Reshaping a nanobody against a Paraglaciecola orphan protein

Our target was a small orphan protein from Paraglaciecola, or possibly one domain of it.

The target sequence: MKFLLGLMLSLTLFGAVADEGDVADAALIAELKQYCNDIAEEDGTGGQNLNTFLLECVNNELTNEGYQKVEKI

The starting binder, a 123-residue nanobody: QVQLQESGGGLVQAGSSLRLACAATGSRRPFIGMGWYRQAPGKQRGMVAIIKLGGRTEYADSVKGRFTISRDNAKNTVYLQMNSLKPEDTATYYCHASELGLYDGTFIEAHYWGQGTQVTVSS

Backbone model:
């Protein structure tokens, strides 16, 4: 009854930490920024600064479409 | 009021092509997503194809390589080109659209459906 080695290898199979989403190009970012600006104009920003709102809104949709988030717009 | 109107359905023979269109009215901004779903008698409504504002698409496995989704944001219209049609493609095809909004500080998607168009593929 010598063996438990198989259990130790299974821990490495779920260690995906890196963001593997596609990198969005500038044209997509500009389109999403305009879309999010329209939301801010029509629905408000929920009390957030406009630039902060736009970043969160753009990143919300980027992740929904399988893209990496951006750090600034 | 957002309304979706499908067109282009009909009765065709197997191997034929059809092009569905869905025009939206009443939206003040482009939809964040548009798509097509279908339901045959006795079955649940299932995704056929979706297309996001950024152009990314997804297809059901049963239609990959035969169907192509596209959208014209200026016309608020989504299309489904259906080639090499089979009897098992017979269904009511429903247009779907989603709109992102901010409600009480939370991003929420509103979903809209058309009334459906019949596609019948005879062998």
């Amino acid at each position: 009854m010598k063996f438990l080695l198989g259990l130790m290898l299974s821990l490495t199979l779920f260690g995906a930490v890196a963001d593997e989403g596609d990198v969005a190009d500038a044209a997509l970012i500009a389109e999403l920024k305009q879309y999010c600006n329209d939301i801010a104009e029509e629905d408000g920003t929920g009390g957030q600064n406009l630039n902060t709102f736009l970043l969160e809104c753009v990143n919300n949709e980027l992740t929904n479409e399988g893209y990496q988030k951006v750090e600034k717009i | 009021q957002v309304q979706l109107q499908e067109s282009g359905g009909g009765l065709v023979q197997a191997g034929s092509s059809l092009r569905l269109a869905c025009a939206a009215t009443g939206s003040r901004r482009p939809f964040i997503g548009m798509g097509w779903y279908r339901q045959a008698p006795g079955k649940q409504r299932g995704m056929v194809a979706i297309i996001k504002l950024g152009g990314r698409t997804e297809y059901a496995d049963s239609v990959k390589g035969r169907f192509t989704i596209s959208r014209d944001n200026a016309k608020n219209t989504v299309y489904l080109q259906m080639n090499s049609l089979k009897p098992e493609d017979t269904a009511t095809y429903y247009c779907h659209a989603s709109e992102l909004g901010l409600y009480d500080g939370t991003f929420i998607e509103a979903h809209y459906w058309g009334q459906g168009t019949q596609v019948t593929v005879s062998s």

Residues are numbered sequentially along each chain, without antibody numbering. The site spanned helices and neighbouring loops, with acidic residues such as Asp43, Glu61 and Glu65 surrounding Tyr35, Ile39 and Phe53. Every structure and binding outcome here came from computation, and none was measured. A script made each variant from the template, meaning the best design so far.

We begin in CDR1, with isoleucine 32 to lysine. Predicted binding was on par with the template's. Isoleucine had packed against the target's Tyr35 and Glu61; lysine kept Tyr35 and formed a salt bridge with Glu61. Other contacts came and went, perhaps cancelling any benefit, and the template stayed.

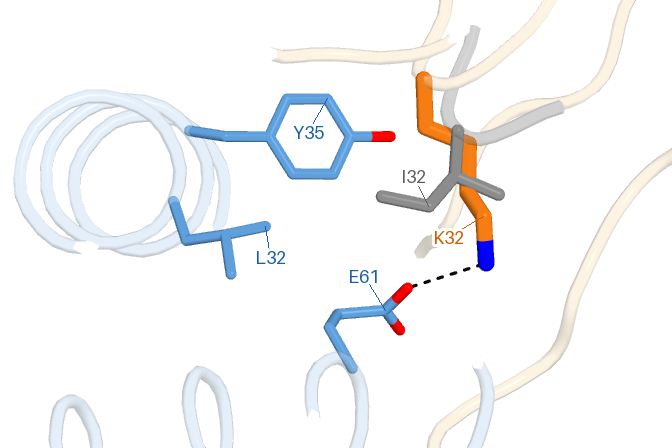
Isoleucine 32 to lysine near Leu32, Tyr35 and Glu61, with the old side chain gray, the new one orange and target residues blue. The close-ups each come from a single predicted structure, whose polar contacts are dashed; the text follows the consensus of the predictions, so the two can differ.

With glycine 101 to arginine, in CDR3, the hold was predicted to tighten. Glycine had only grazed the target's Ile39 and Asp43, whereas arginine formed a salt bridge with Asp43. A positive charge probably suited this underused acidic spot. The binder's Arg56 also gained a hydrogen bond to the target's Tyr67. This became the template.

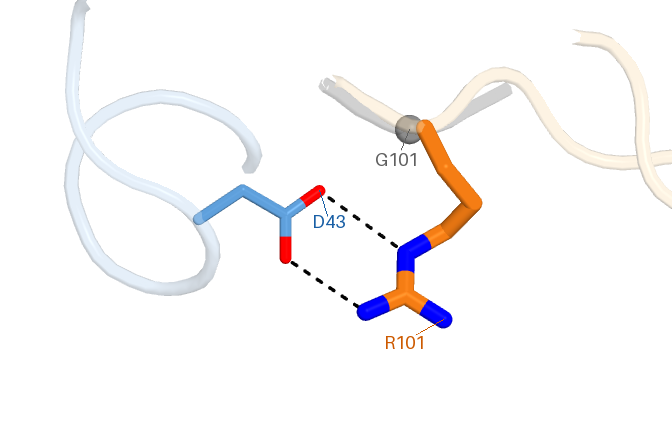
Glycine 101 to arginine, beside the target's Asp43.

With isoleucine 32 to threonine and, in CDR2, arginine 56 to asparagine, the modelled hold loosened. Threonine preserved isoleucine's contacts. Asparagine, shorter and neutral, kept the hydrogen bond to the target's Tyr67 but lost arginine's packing there, its salt bridge with Asp22 and its bond to the Glu65 backbone. That made position 56 the likelier cause, and we kept the template.

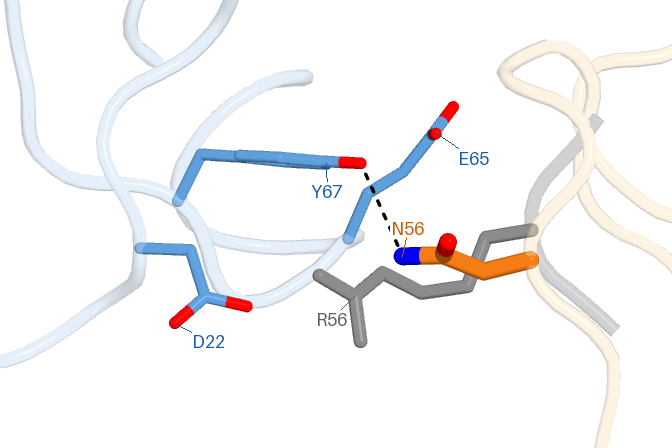
Arginine 56 to asparagine, with the target's Asp22, Glu65 and Tyr67.

After lysine 52 to threonine in CDR2 and leucine 100 to isoleucine in CDR3, predicted binding was worse than the template's. Thr52 added a hydrogen bond to the target's Glu65, but gave up a positive charge. Ile100 kept leucine's backbone bond to the target's Tyr35 while no longer packing against it, and the binder shifted. Either replacement could have been responsible, and neither was kept.

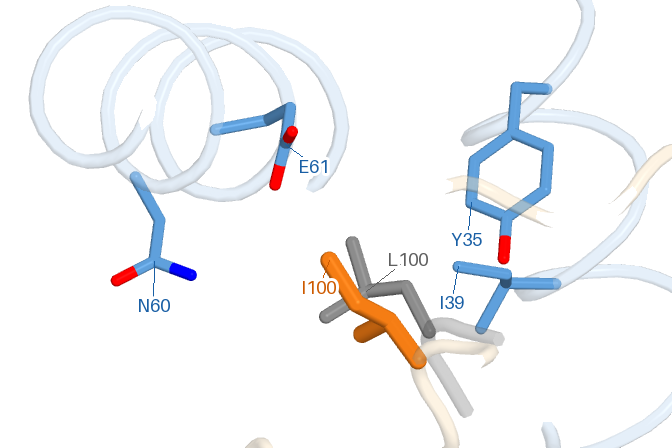
Leucine 100 to isoleucine near the target's Tyr35, Ile39, Asn60 and Glu61, with the old binder overlaid on the new pose.

Given glycine 54 to serine in CDR2 and leucine 102 to tyrosine in CDR3, the hold was expected to tighten. Where glycine had made little contact, serine packed against the target's Leu28 and hydrogen-bonded to Glu65. Tyrosine retained leucine's backbone bond to the target's Asp43 and its packing on Thr45 and Phe53, adding a hydrogen bond to Gln48. Both plausibly helped, and both entered the template.

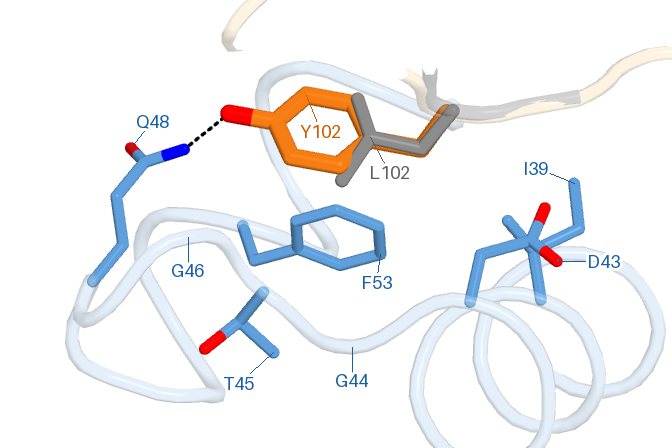
Leucine 102 to tyrosine, among the target's Asp43, Thr45, Gln48 and Phe53.

With leucine 100 to proline and tyrosine 102 to glycine, the computed hold loosened sharply. Proline still packed against the target's Tyr35 and Ile39, but it has no amide hydrogen, and the backbone bond to Tyr35 disappeared. Glycine kept none of tyrosine's contacts in any stable way. CDR3 had apparently lost anchorage at both positions, and the pair was discarded.

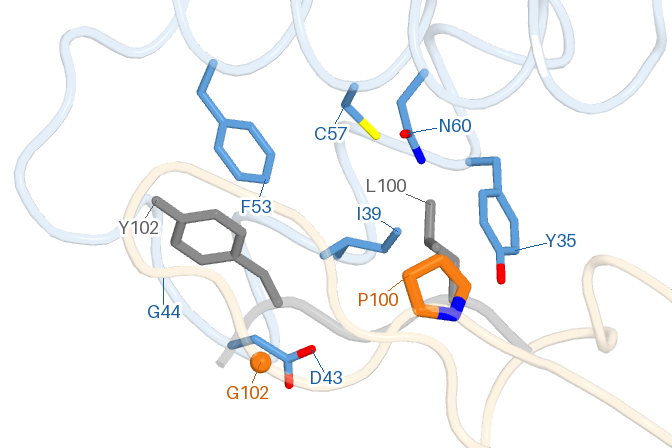
Tyrosine 102 to glycine and leucine 100 to proline, near the target's Tyr35, Ile39, Asp43 and Phe53.

After leucine 53 to histidine in CDR2 and tyrosine 102 to isoleucine, predicted binding was far worse than the template's. Histidine kept leucine's packing on the target's Glu31 and Tyr35 and added hydrogen bonds. Isoleucine still touched the target's Phe53, but lost Thr45 and the bonds to Asp43 and Gln48, and the pose moved. The losses pointed tentatively to position 102. The template stood.

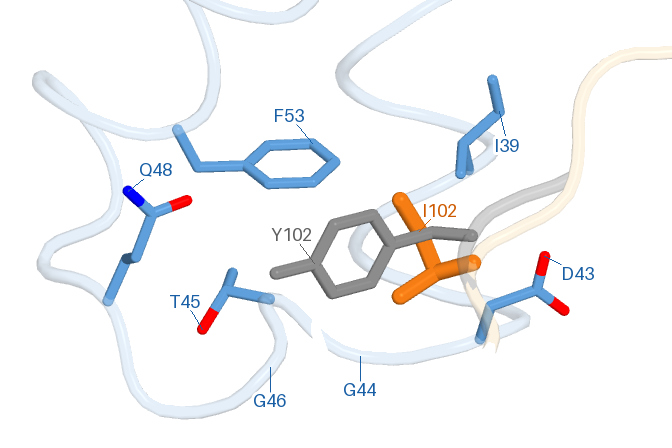
Tyrosine 102 to isoleucine, with the target's Asp43, Thr45, Gln48 and Phe53.

Given arginine 29 to phenylalanine in CDR1 and phenylalanine 107 to histidine in CDR3, the hold was expected to loosen greatly. Phe29 traded a salt bridge with the target's Glu42 for packing against Asp38. His107 still met the target's Phe53 and Cys57, but no longer Glu56 or Asn60. A smaller, more polar ring may have covered that patch poorly, though the effects could not be separated. Neither was retained.

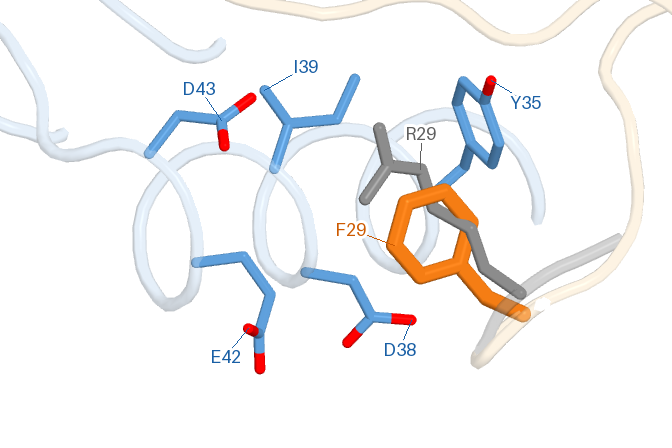
Arginine 29 to phenylalanine, near the target's Tyr35, Asp38, Ile39 and Glu42.

With isoleucine 32 to histidine and arginine 56 to leucine, the modelled hold became much looser. Histidine left the target's Tyr35 and hydrogen-bonded to Glu61 and Asn64. Leucine, with no charge or side-chain donors, lost arginine's links to the target's Asp22 and Tyr67 and only brushed Glu65. Arginine's reach and charge again seemed valuable, and the template remained.

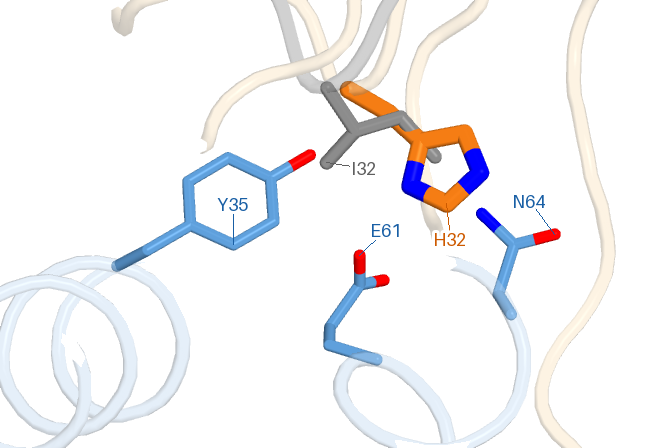
Isoleucine 32 to histidine, with the target's Tyr35, Glu61 and Asn64.

After leucine 100 to glutamine alone, predicted binding fell below the template's. Glutamine kept leucine's contacts and added a hydrogen bond to the target's Asn60. Meanwhile, the binder's Phe107 lost the target's Asn60, and its Arg29 lost Ile39. The longer side chain may have disturbed its neighbours, so an extra bond was no guarantee of a gain. Leucine stayed.

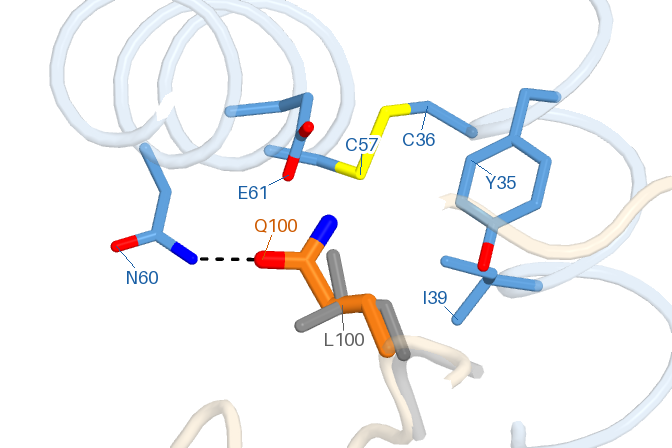
Leucine 100 to glutamine, among the target's Tyr35, Ile39, Asn60 and Glu61.

Given arginine 56 to phenylalanine and tyrosine 102 to glutamine, the hold was expected to weaken greatly. Phe56 found no lasting contact to replace arginine's. Gln102 bonded to the target's backbone at Asp43 and Gly44 and still touched Phe53, but lost Thr45 and Gln48. Swapping aromatic and polar character this way seemed to suit neither spot, and the pair was dropped.

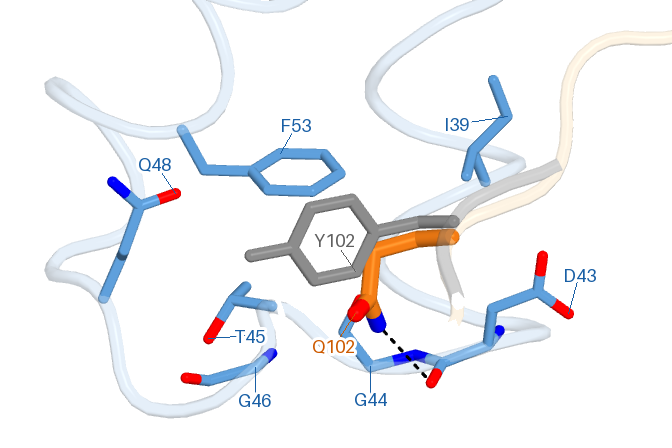
Tyrosine 102 to glutamine, with the target's Asp43, Gly44, Thr45, Gln48 and Phe53.

With leucine 100 to tyrosine and phenylalanine 107 to tyrosine, the computed hold loosened markedly. Tyr100 hydrogen-bonded to the target's Glu61 and Asn64, but abandoned leucine's packing on Tyr35 and Ile39. Tyr107, like histidine earlier, lost the target's Glu56 and Asn60. The new polar bonds apparently could not make up for the lost packing. We kept the template.

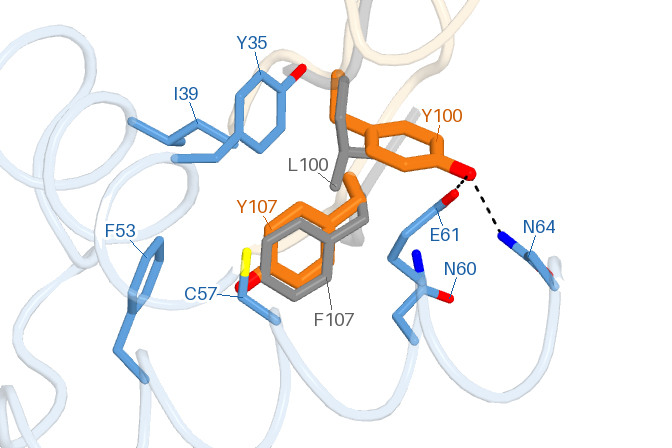
Leucine 100 to tyrosine and phenylalanine 107 to tyrosine, near the target's Tyr35, Ile39, Phe53, Asn60 and Glu61.

After leucine 53 to glycine and leucine 100 to isoleucine, predicted binding was worse than the template's. This time isoleucine preserved leucine's contacts. Glycine, however, gave up the packing against the target's Glu31 and Tyr35. That missing side chain was a plausible cause, although isoleucine had also appeared in an earlier weaker variant. Neither was carried forward.

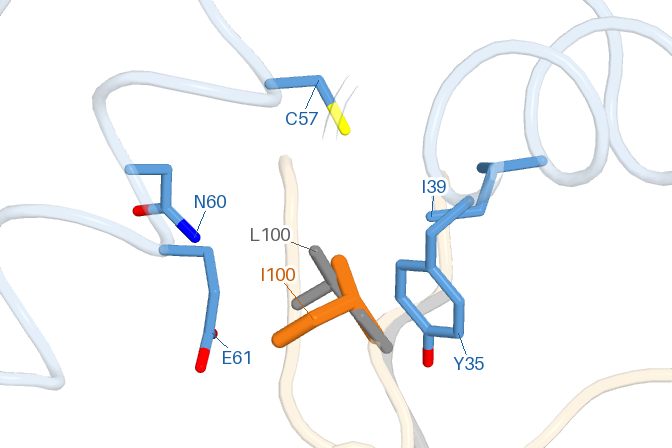
Leucine 100 to isoleucine, with the target's Tyr35, Ile39, Asn60 and Glu61.

Given arginine 29 to serine, the hold was expected to stay about the same. Arginine had packed against the target's Tyr35 and Ile39 and paired with Glu42, while serine only skimmed Tyr35 and Asp38. The lost contacts did not explain the outcome; perhaps water competed well for that salt bridge. The template was unchanged.

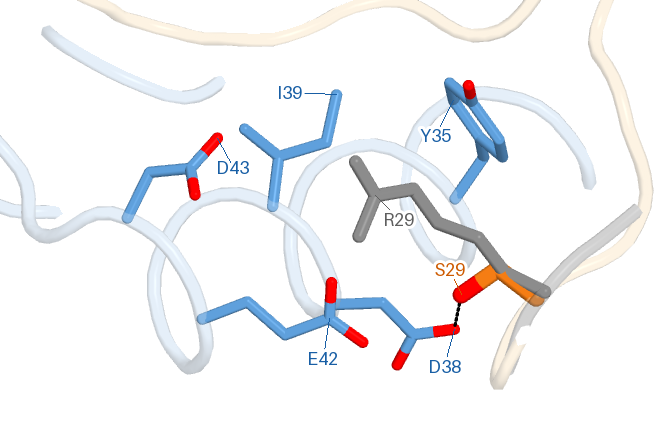
Arginine 29 to serine, near the target's Tyr35, Asp38, Ile39 and Glu42.

With arginine 29 to glutamine and leucine 100 to threonine, the modelled hold tightened. Of arginine's contacts, glutamine kept only the target's Tyr35. Threonine preserved leucine's contacts and also packed against and hydrogen-bonded to the target's Glu61. Its compact mix of methyl and hydroxyl offered a plausible explanation, though it was never tried alone. Both replacements joined the template.

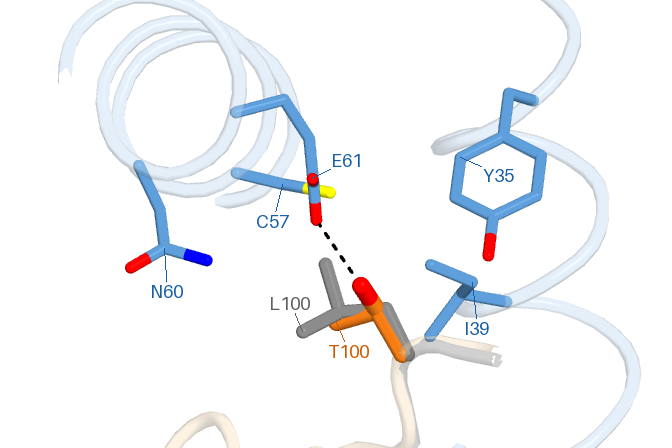
Leucine 100 to threonine, among the target's Tyr35, Ile39 and Glu61.

After proline 30 to isoleucine, in CDR1, predicted binding was level with the template's. Both residues only grazed the target's Tyr35, so there was probably little to gain or lose. Proline stayed.

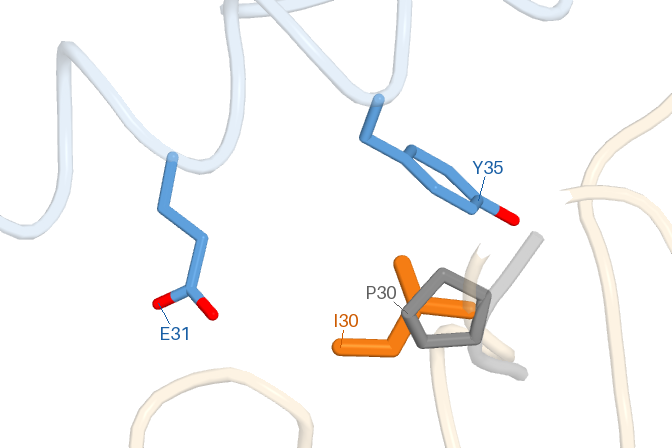
Proline 30 to isoleucine, near the target's Glu31 and Tyr35.

The best design therefore carried Gln29, Ser54, Thr100, Arg101 and Tyr102. It was predicted to bind far better than the starting nanobody, with a confidently modelled interface.

Its sequence: QVQLQESGGGLVQAGSSLRLACAATGSRQPFIGMGWYRQAPGKQRGMVAIIKLSGRTEYADSVKGRFTISRDNAKNTVYLQMNSLKPEDTATYYCHASETRYYDGTFIEAHYWGQGTQVTVSS

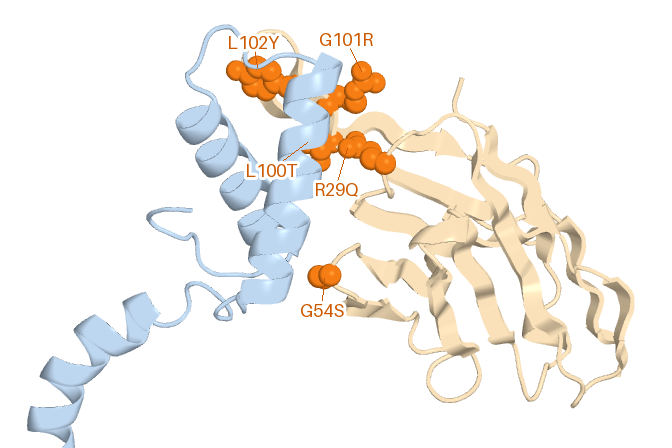
The final complex, with the target pale blue, the binder pale orange and side chains differing from the start as orange spheres.

So what did this target want? The predictions favored arginines at binder positions 56 and 101, facing the target's Asp22 and Asp43, although charge made little difference at binder positions 29 and 32. They favored the binder's Ile32 and Leu53 against the target's Tyr35, with a compact threonine at 100 bridging Tyr35, Ile39 and Glu61. They also favored aromatic rings at the target's Phe53, supplied by the binder's Tyr102 and Phe107, and a small polar serine at 54 beside the target's Glu65.

Much of that evidence came from paired replacements. With that caution, the predictions argued against removing the binder's Arg56, losing the ring at 102, making 107 more polar, stripping 53 to glycine, or placing proline, isoleucine, glutamine or tyrosine at 100. Above all, they favored new polar contacts that left the existing packing intact.